Ranking variants of a minibinder against a DUF1652 domain-containing protein

The target is a DUF1652 domain-containing protein, or possibly one domain of it: MLSTLELRNIIESSFLPTRCQCTLAADRSLTVRVFDRSCERVDLLVTGISAEQLTSSRAISNLIVGLRNDLDNLRNQRAQRRRDSL

The starting minibinder is: SNAPPMTPYEIKANIDKIPKKDILAVMEEYFGIYEKLIKESKSGGKSQENISEFEDGLKKLKIAYDEIANA

Predicted starting complex, target first:
Amino acid sequence: MLSTLELRNIIESSFLPTRCQCTLAADRSLTVRVFDRSCERVDLLVTGISAEQLTSSRAISNLIVGLRNDLDNLRNQRAQRRRDSL
Amino acid sequence: SNAPPMTPYEIKANIDKIPKKDILAVMEEYFGIYEKLIKESKSGGKSQENISEFEDGLKKLKIAYDEIANA
């Protein structure tokens, strides 16, 4: 079983070279922030991730894939809204 | 005792304040975590997609390691 620090490291490393911050909340849930490549704007914010349920490599991999899909969706939505507002 | 734990985010935020040797040593611990996860995935008959995700993460981390070591 990975420690909380090990989980945070795996999650943050999965987004390199993009900056990603994974923090532990008081309720022992994880919060993931993925930043824009060029500024401090947060492109993805996910809270309430149960670290206690991340007990296998499959669970961890599924989380990372889900976060990447969410990030891609949000970035695509942002790009579409920008074009529509012109 | 171990050095204080640092995440990739904390390393990047403080890279000019932390000795290069300490940064590289922490990153080598992360290599071990990835290798453990890859081994566990292969032993458990996990899908190649899950294995490839961890292998890609390890590759990205090794690129970052080499950049720091050569800086």
């Amino acid at each position: 079983m990975l420690s909380t620090l090990e989980l945070r490291n795996i999650i943050e490393s999965s987004f390199l070279p993009t900056r990603c911050q994974c923090t532990l909340a008081a309720d022992r849930s994880l919060t993931v922030r993925v930043f824009d490549r060029s500024c401090e704007r947060v492109d993805l914010l996910v809270t309430g991730i149960s670290a206690e349920q991340l007990t296998s490599s499959r669970a961890i991999s599924n989380l990372i894939v889900g976060l990447r899909n969410d990030l891609d969706n949000l970035r695509n939505q942002r790009a579409q809204r920008r074009r529509d507002s012109l | 005792s171990n050095a204080p734990p640092m995440t990739p985010y904390e390393i990047k935020a403080n890279i000019d304040k932390i000795p290069k040797k300490d940064i590289l040593a922490v990153m080598e611990e992360y290599f071990g975590i990835y290798e453990k996860l890859i081994k566990e995935s292969k032993s458990g008959g996990k899908s190649q997609e899950n294995i490839s995700e961890f292998e890609d993460g390890l590759k990205k981390l090794k690129i970052a390691y080499d950049e720091i070591a050569n800086a």

All structures and outcomes here are computed rather than measured, so read every effect on binding as a prediction.

1. Problem: Does L61V bind better or worse than the starting design? Solution: Better; predicted binding improves. Leucine and the smaller valine, in the binder's third helix, both merely graze target Ser13 and Leu16, and binder Lys12 loses a hydrogen bond to the backbone of target Pro17. The contacts don't explain the gain. This variant becomes the template, the running best on which substitutions are made.

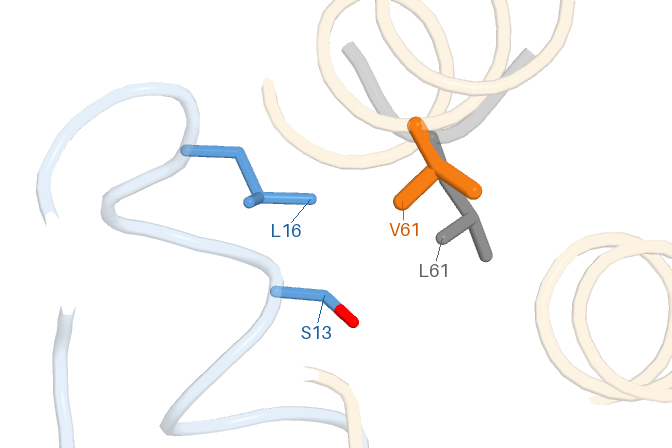
L61V beside target Ser13 and Leu16, with the old side chain gray, the new one orange and target residues blue. In every panel, a dashed line is a polar contact in that particular model; the text counts only contacts that most of the models share.

2. Problem: Is I33F a stronger binder than the template? Solution: No, it is predicted to be weaker. Ile33, in the binder's second helix, rests against target Leu2, Glu6 and Ile10. Phenylalanine keeps those partners, but binder Tyr34 loses its hydrogen bond to the backbone of target Ser14. The bulkier ring may disturb its neighbor's fit.

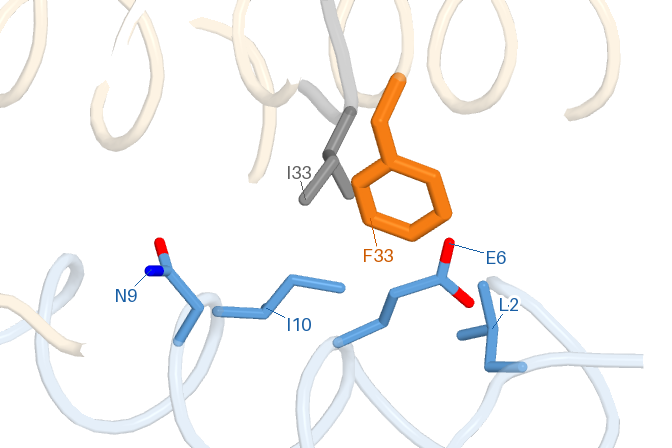
I33F with target Leu2, Glu6, Asn9 and Ile10.

3. Problem: Which direction does binding move with I33R? Solution: Sharply downward, in the prediction. The variant cannot be placed reliably on the target, so its contacts are unknown. A long, charged arginine probably suits the greasy side chains of target Leu2 and Ile10 much less well than isoleucine does.

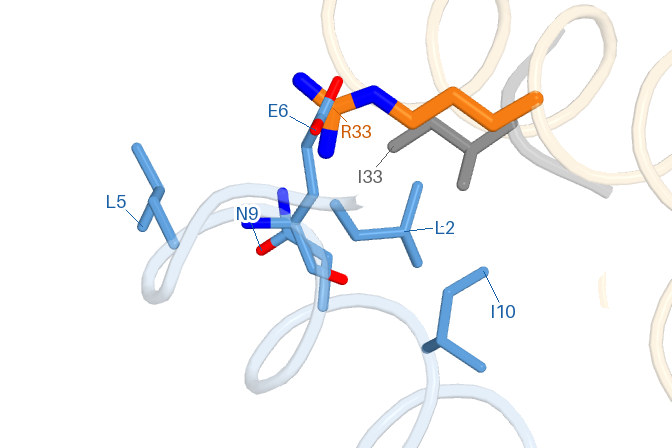
I33R laid onto the template's pose, near target Leu2, Glu6 and Ile10.

4. Problem: Does K12E improve or worsen binding? Solution: Neither; computed binding is about the same. Lys12, in the binder's first helix, lies against target Arg19, and so does glutamate. Opposite charges might be expected to help, but no salt bridge appears. The template keeps lysine.

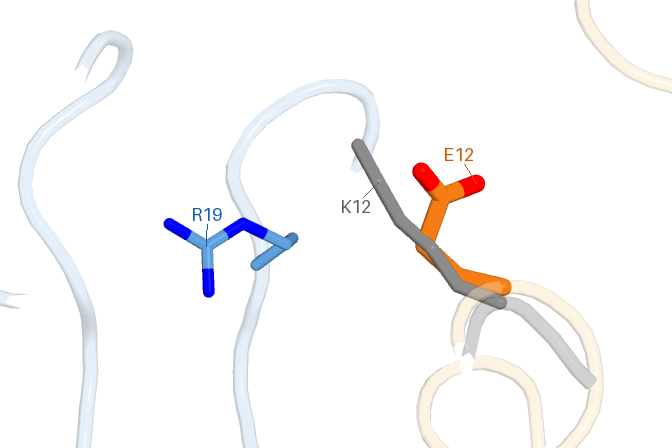
K12E beside target Arg19.

5. Problem: Is Y9K stronger than the template? Solution: No, it is modelled as far weaker. Tyr9, in the binder's first helix, lies against target Cys20, Gln21 and Phe35, while its backbone hydrogen-bonds to target Glu12. With lysine, no dependable binding arrangement emerges. A flexible, charged chain is probably a poor replacement for the flat ring.

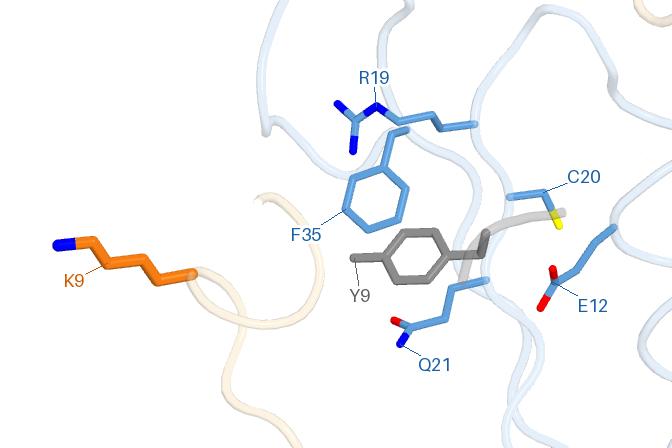
Y9K laid onto the template's pose, near target Glu12, Cys20, Gln21 and Phe35.

6. Problem: Which way does L37F move binding? Solution: Predicted binding goes down. Leu37, in the binder's second helix, touches target Leu2 and Ile10. Phenylalanine keeps Leu2 but trades Ile10 for target Ser57 and Ile60. Binder Ile33, Tyr34 and Glu53 also lose contacts with target Leu2, Ser14 and Val65, respectively, suggesting that the extra bulk unsettles the wider interface.

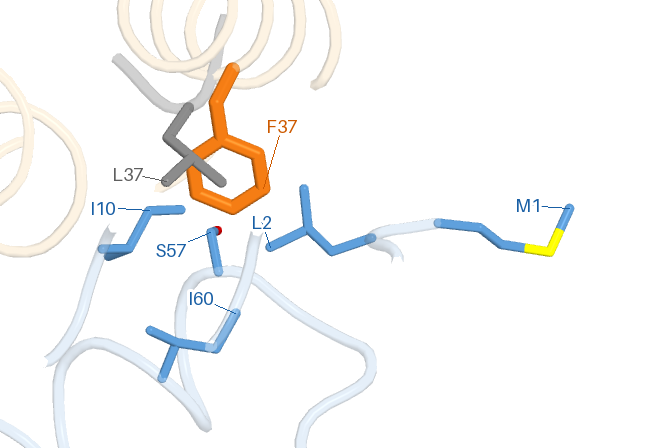
L37F with target Leu2, Ile10, Ser57 and Ile60.

7. Problem: Does K60V bind better or worse? Solution: Far worse, by prediction. Lys60, in the binder's third helix, sits near the like charge of target Arg68, but it also touches target Leu16 and hydrogen-bonds to the backbone of target Ser14. The valine variant has no trustworthy placement. Lysine's reach and hydrogen bond plausibly outweigh any repulsion.

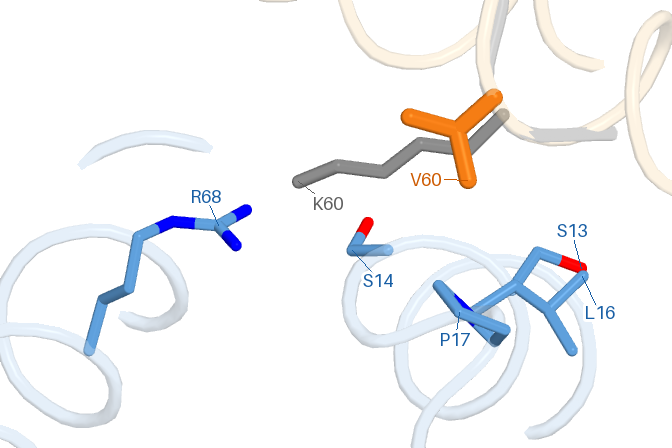
K60V laid onto the template's pose, near target Ser14, Leu16 and Arg68.

8. Problem: Does Y9I make a stronger binder? Solution: No, it is expected to be far weaker. Its position on the target is too uncertain to assign contacts. Isoleucine is hydrophobic but branched, so greasiness alone seems unable to replace tyrosine's ring against target Cys20, Gln21 and Phe35.

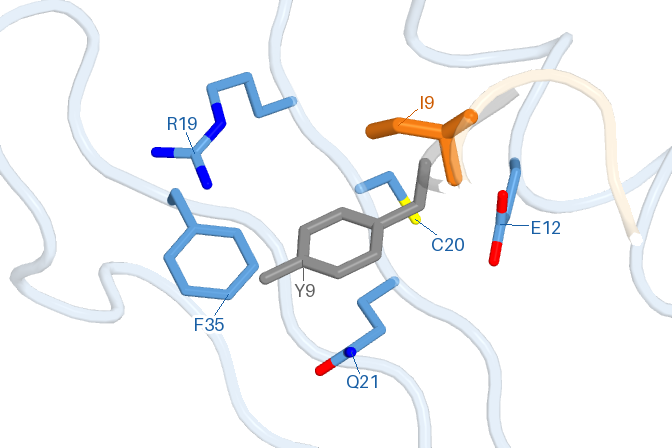
Y9I with target Glu12, Cys20, Gln21 and Phe35.

9. Problem: Where does binding go with Y9D? Solution: Computed binding falls steeply. No reliable complex emerges here either. Aspartate is short and charged, and probably cannot cover the target surface that binder Tyr9 occupies.

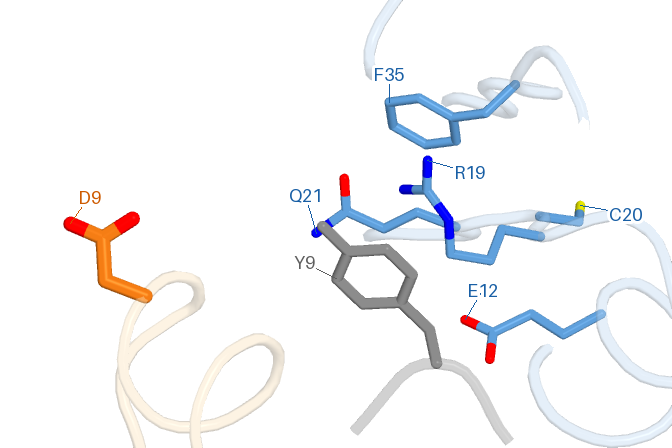
Y9D laid onto the template's pose, near target Glu12, Cys20, Gln21 and Phe35.

10. Problem: Does Y34I help or hurt? Solution: It hurts predicted binding badly. Tyr34, in the binder's second helix, nestles against target Ile10 and Ser13, hydrogen-bonding to the backbones of target Ile10 and Ser14 and to the latter's side chain. The variant's placement is unresolved. Isoleucine has neither ring nor hydroxyl, and either loss could matter.

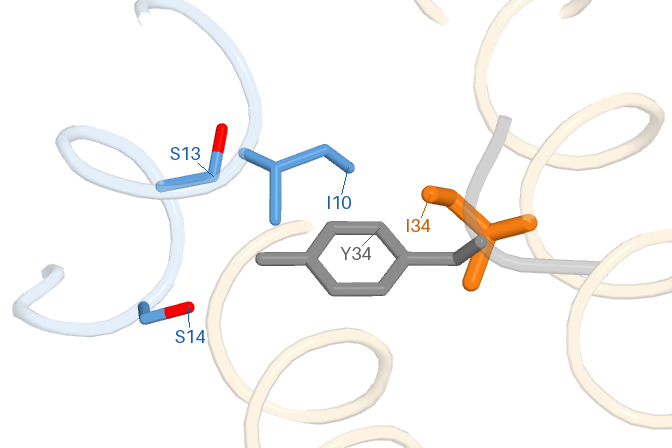
Y34I laid onto the template's pose, near target Ile10, Ser13 and Ser14.

11. Problem: Is K46D a stronger binder than the template? Solution: Yes, it is predicted to be far stronger. Lys46, in the loop between the binder's second and third helices, has no consistent target partner. Aspartate forms a salt bridge with target Arg58 and a hydrogen bond to target Ser57. The backbone of binder Gly44 also bonds to that arginine, and binder Glu49 meets target Val65, though binder Asn50 loses touch with target Arg58. Complementary charge likely anchors the loop. K46D joins L61V in the template.

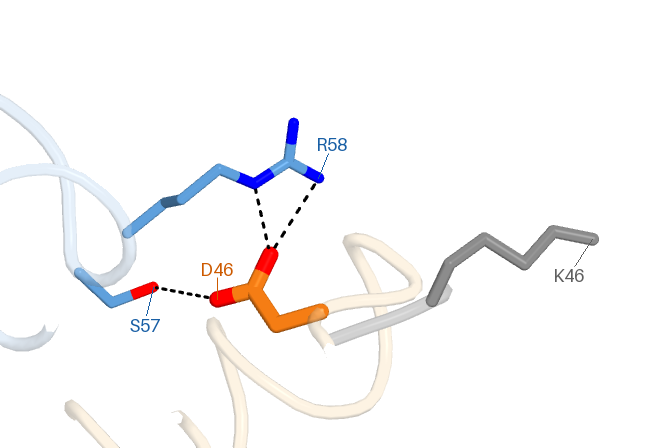
K46D with target Ser57 and Arg58, the old binder laid onto the new pose.

12. Problem: Which direction does Y9D move binding on this updated template? Solution: Far downward, as modelled. Aspartate keeps the backbone hydrogen bond to target Glu12, hydrogen-bonds to target Gln21 and forms a salt bridge with target Arg19. It loses tyrosine's contacts with target Cys20 and Phe35, however. The new polar links apparently cannot make up for the ring.

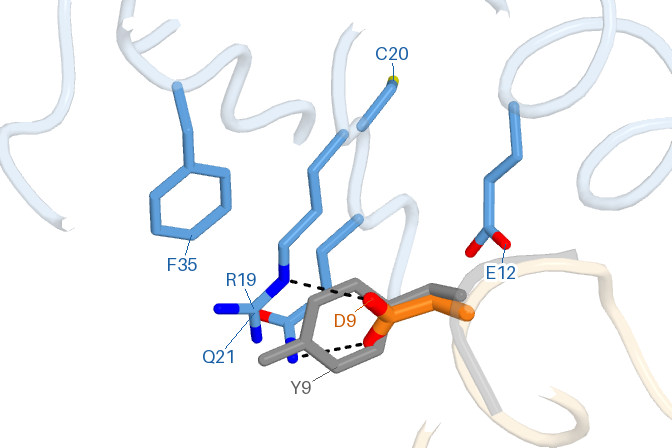
Y9D with target Glu12, Arg19, Cys20, Gln21 and Phe35.

13. Problem: Does K12F bind better or worse? Solution: Neither; the prediction is about the same. Binder Lys12 touches target Arg19, whereas phenylalanine leans on target Leu16. Together with K12E, this suggests a tolerant position. The template is unchanged.

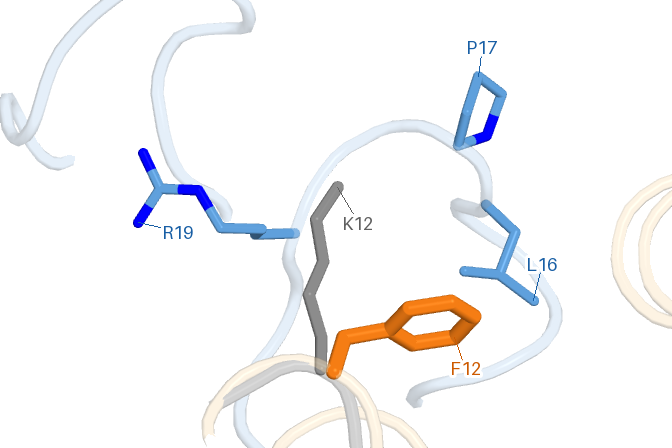
K12F with target Leu16, Pro17 and Arg19.

14. Problem: Is E40L stronger than the template? Solution: No, its computed binding is equivalent. Glu40, in the binder's second helix, touches target Ser57 and hydrogen-bonds to its backbone. Leucine meets target Met1 instead, and binder Ser41 loses its backbone hydrogen bond to target Ser57. The hydrophobic contact may offset these losses, or none may matter much. Glutamate stays.

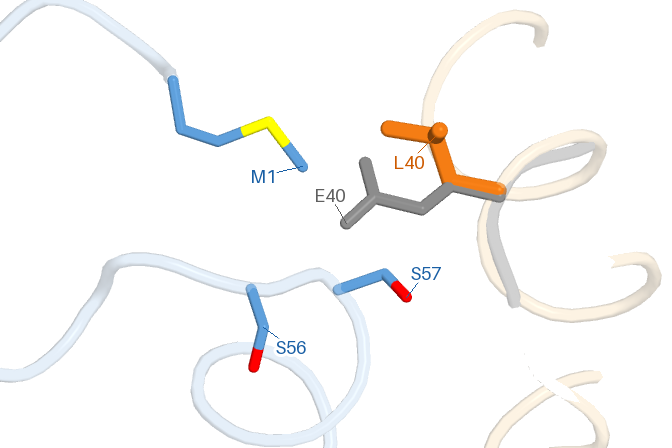
E40L with target Met1, Ser56 and Ser57.

15. Problem: Which way does binding move with P8F? Solution: Upward, in the prediction. Pro8, in the binder's first helix, touches target Asn9, Glu12 and Ser13. Phenylalanine spans target Asn9, Ser13 and Leu16, and its backbone hydrogen-bonds to target Asn9 and Glu12. Binder Met6 gains a backbone hydrogen bond to target Asn9, while binder Thr7 loses its packing and binder Glu10 its salt bridge with target Arg8. The larger ring and a backbone NH, which proline lacks, may both contribute. P8F enters the template.

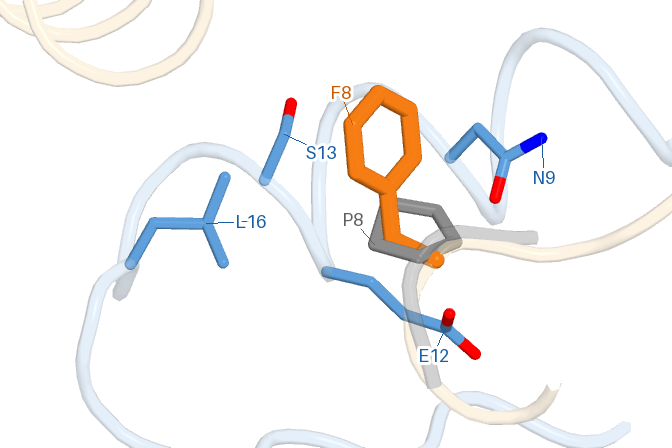
P8F with target Asn9, Glu12, Ser13 and Leu16.

16. Problem: Does E40S improve or worsen binding? Solution: Neither; expected binding is about level. In this template, binder Glu40 only brushes target Ser57, and serine does likewise. The position seems to contribute little, and the substitution is not kept.

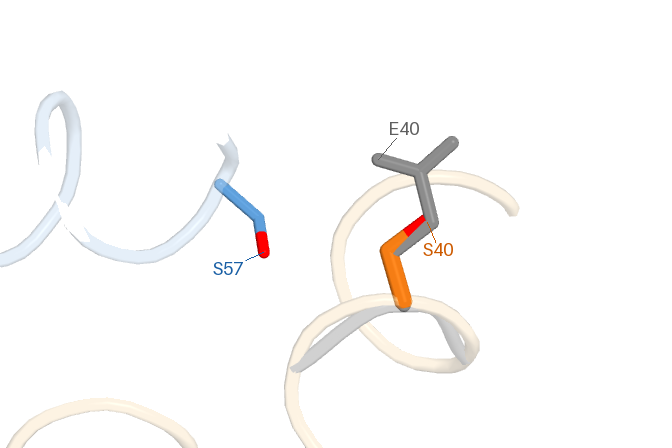
E40S beside target Ser57.

17. Problem: Is Y9H a stronger binder than the template? Solution: No, it is predicted to be equivalent. Histidine keeps the backbone hydrogen bond to target Glu12 and the contact with target Gln21, but not those with target Cys20 and Phe35. Since lysine, isoleucine and aspartate fare so poorly, a flat aromatic ring may matter more than those particular contacts, although only histidine is tested alongside binder Phe8. Tyrosine stays.

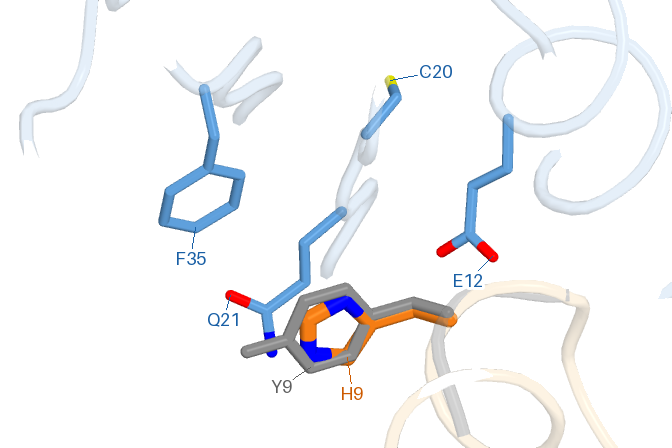
Y9H with target Glu12, Cys20, Gln21 and Phe35.

The best design in the series is P8F/K46D/L61V, which has a confidently modelled interface and is predicted to bind far better than the start: SNAPPMTFYEIKANIDKIPKKDILAVMEEYFGIYEKLIKESKSGGDSQENISEFEDGLKKVKIAYDEIANA

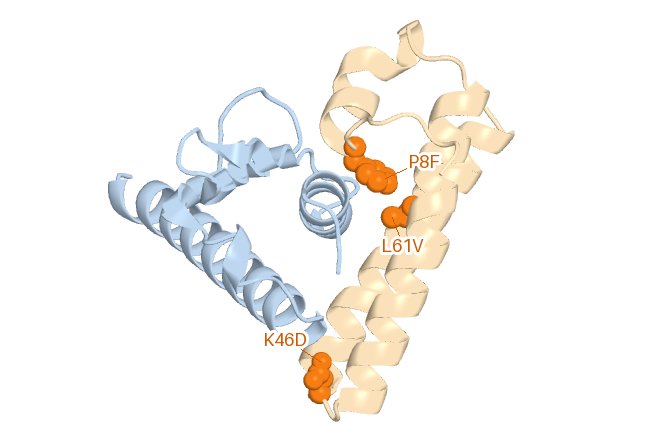
The final complex, with the target pale blue, the binder pale orange and the P8F/K46D/L61V side chains as orange spheres.

So what does this target want from a binder? In the binder's first helix, the predictions favor rings: phenylalanine at position 8 over target Asn9, Ser13 and Leu16, and tyrosine or histidine at 9 beside target Gln21. In the second, they favor aliphatic Ile33 and Leu37 against target Leu2 and Ile10, with binder Tyr34 supplying both packing and hydrogen bonds.

Further along, they favor aspartate at binder position 46, facing target Arg58, and lysine at 60, reaching the backbone of target Ser14. Valine outranks leucine at 61 for no evident reason. Binder Tyr30, Asn50, Glu53 and Phe54 also line the modelled interface, but no variant tests them.

The predictions argue against phenylalanine at binder positions 33 and 37, arginine at 33, side chains without a ring at 9, and short, branched replacements for Tyr34 or Lys60. The substitutions tried at binder positions 12 and 40 leave predicted binding about where it is.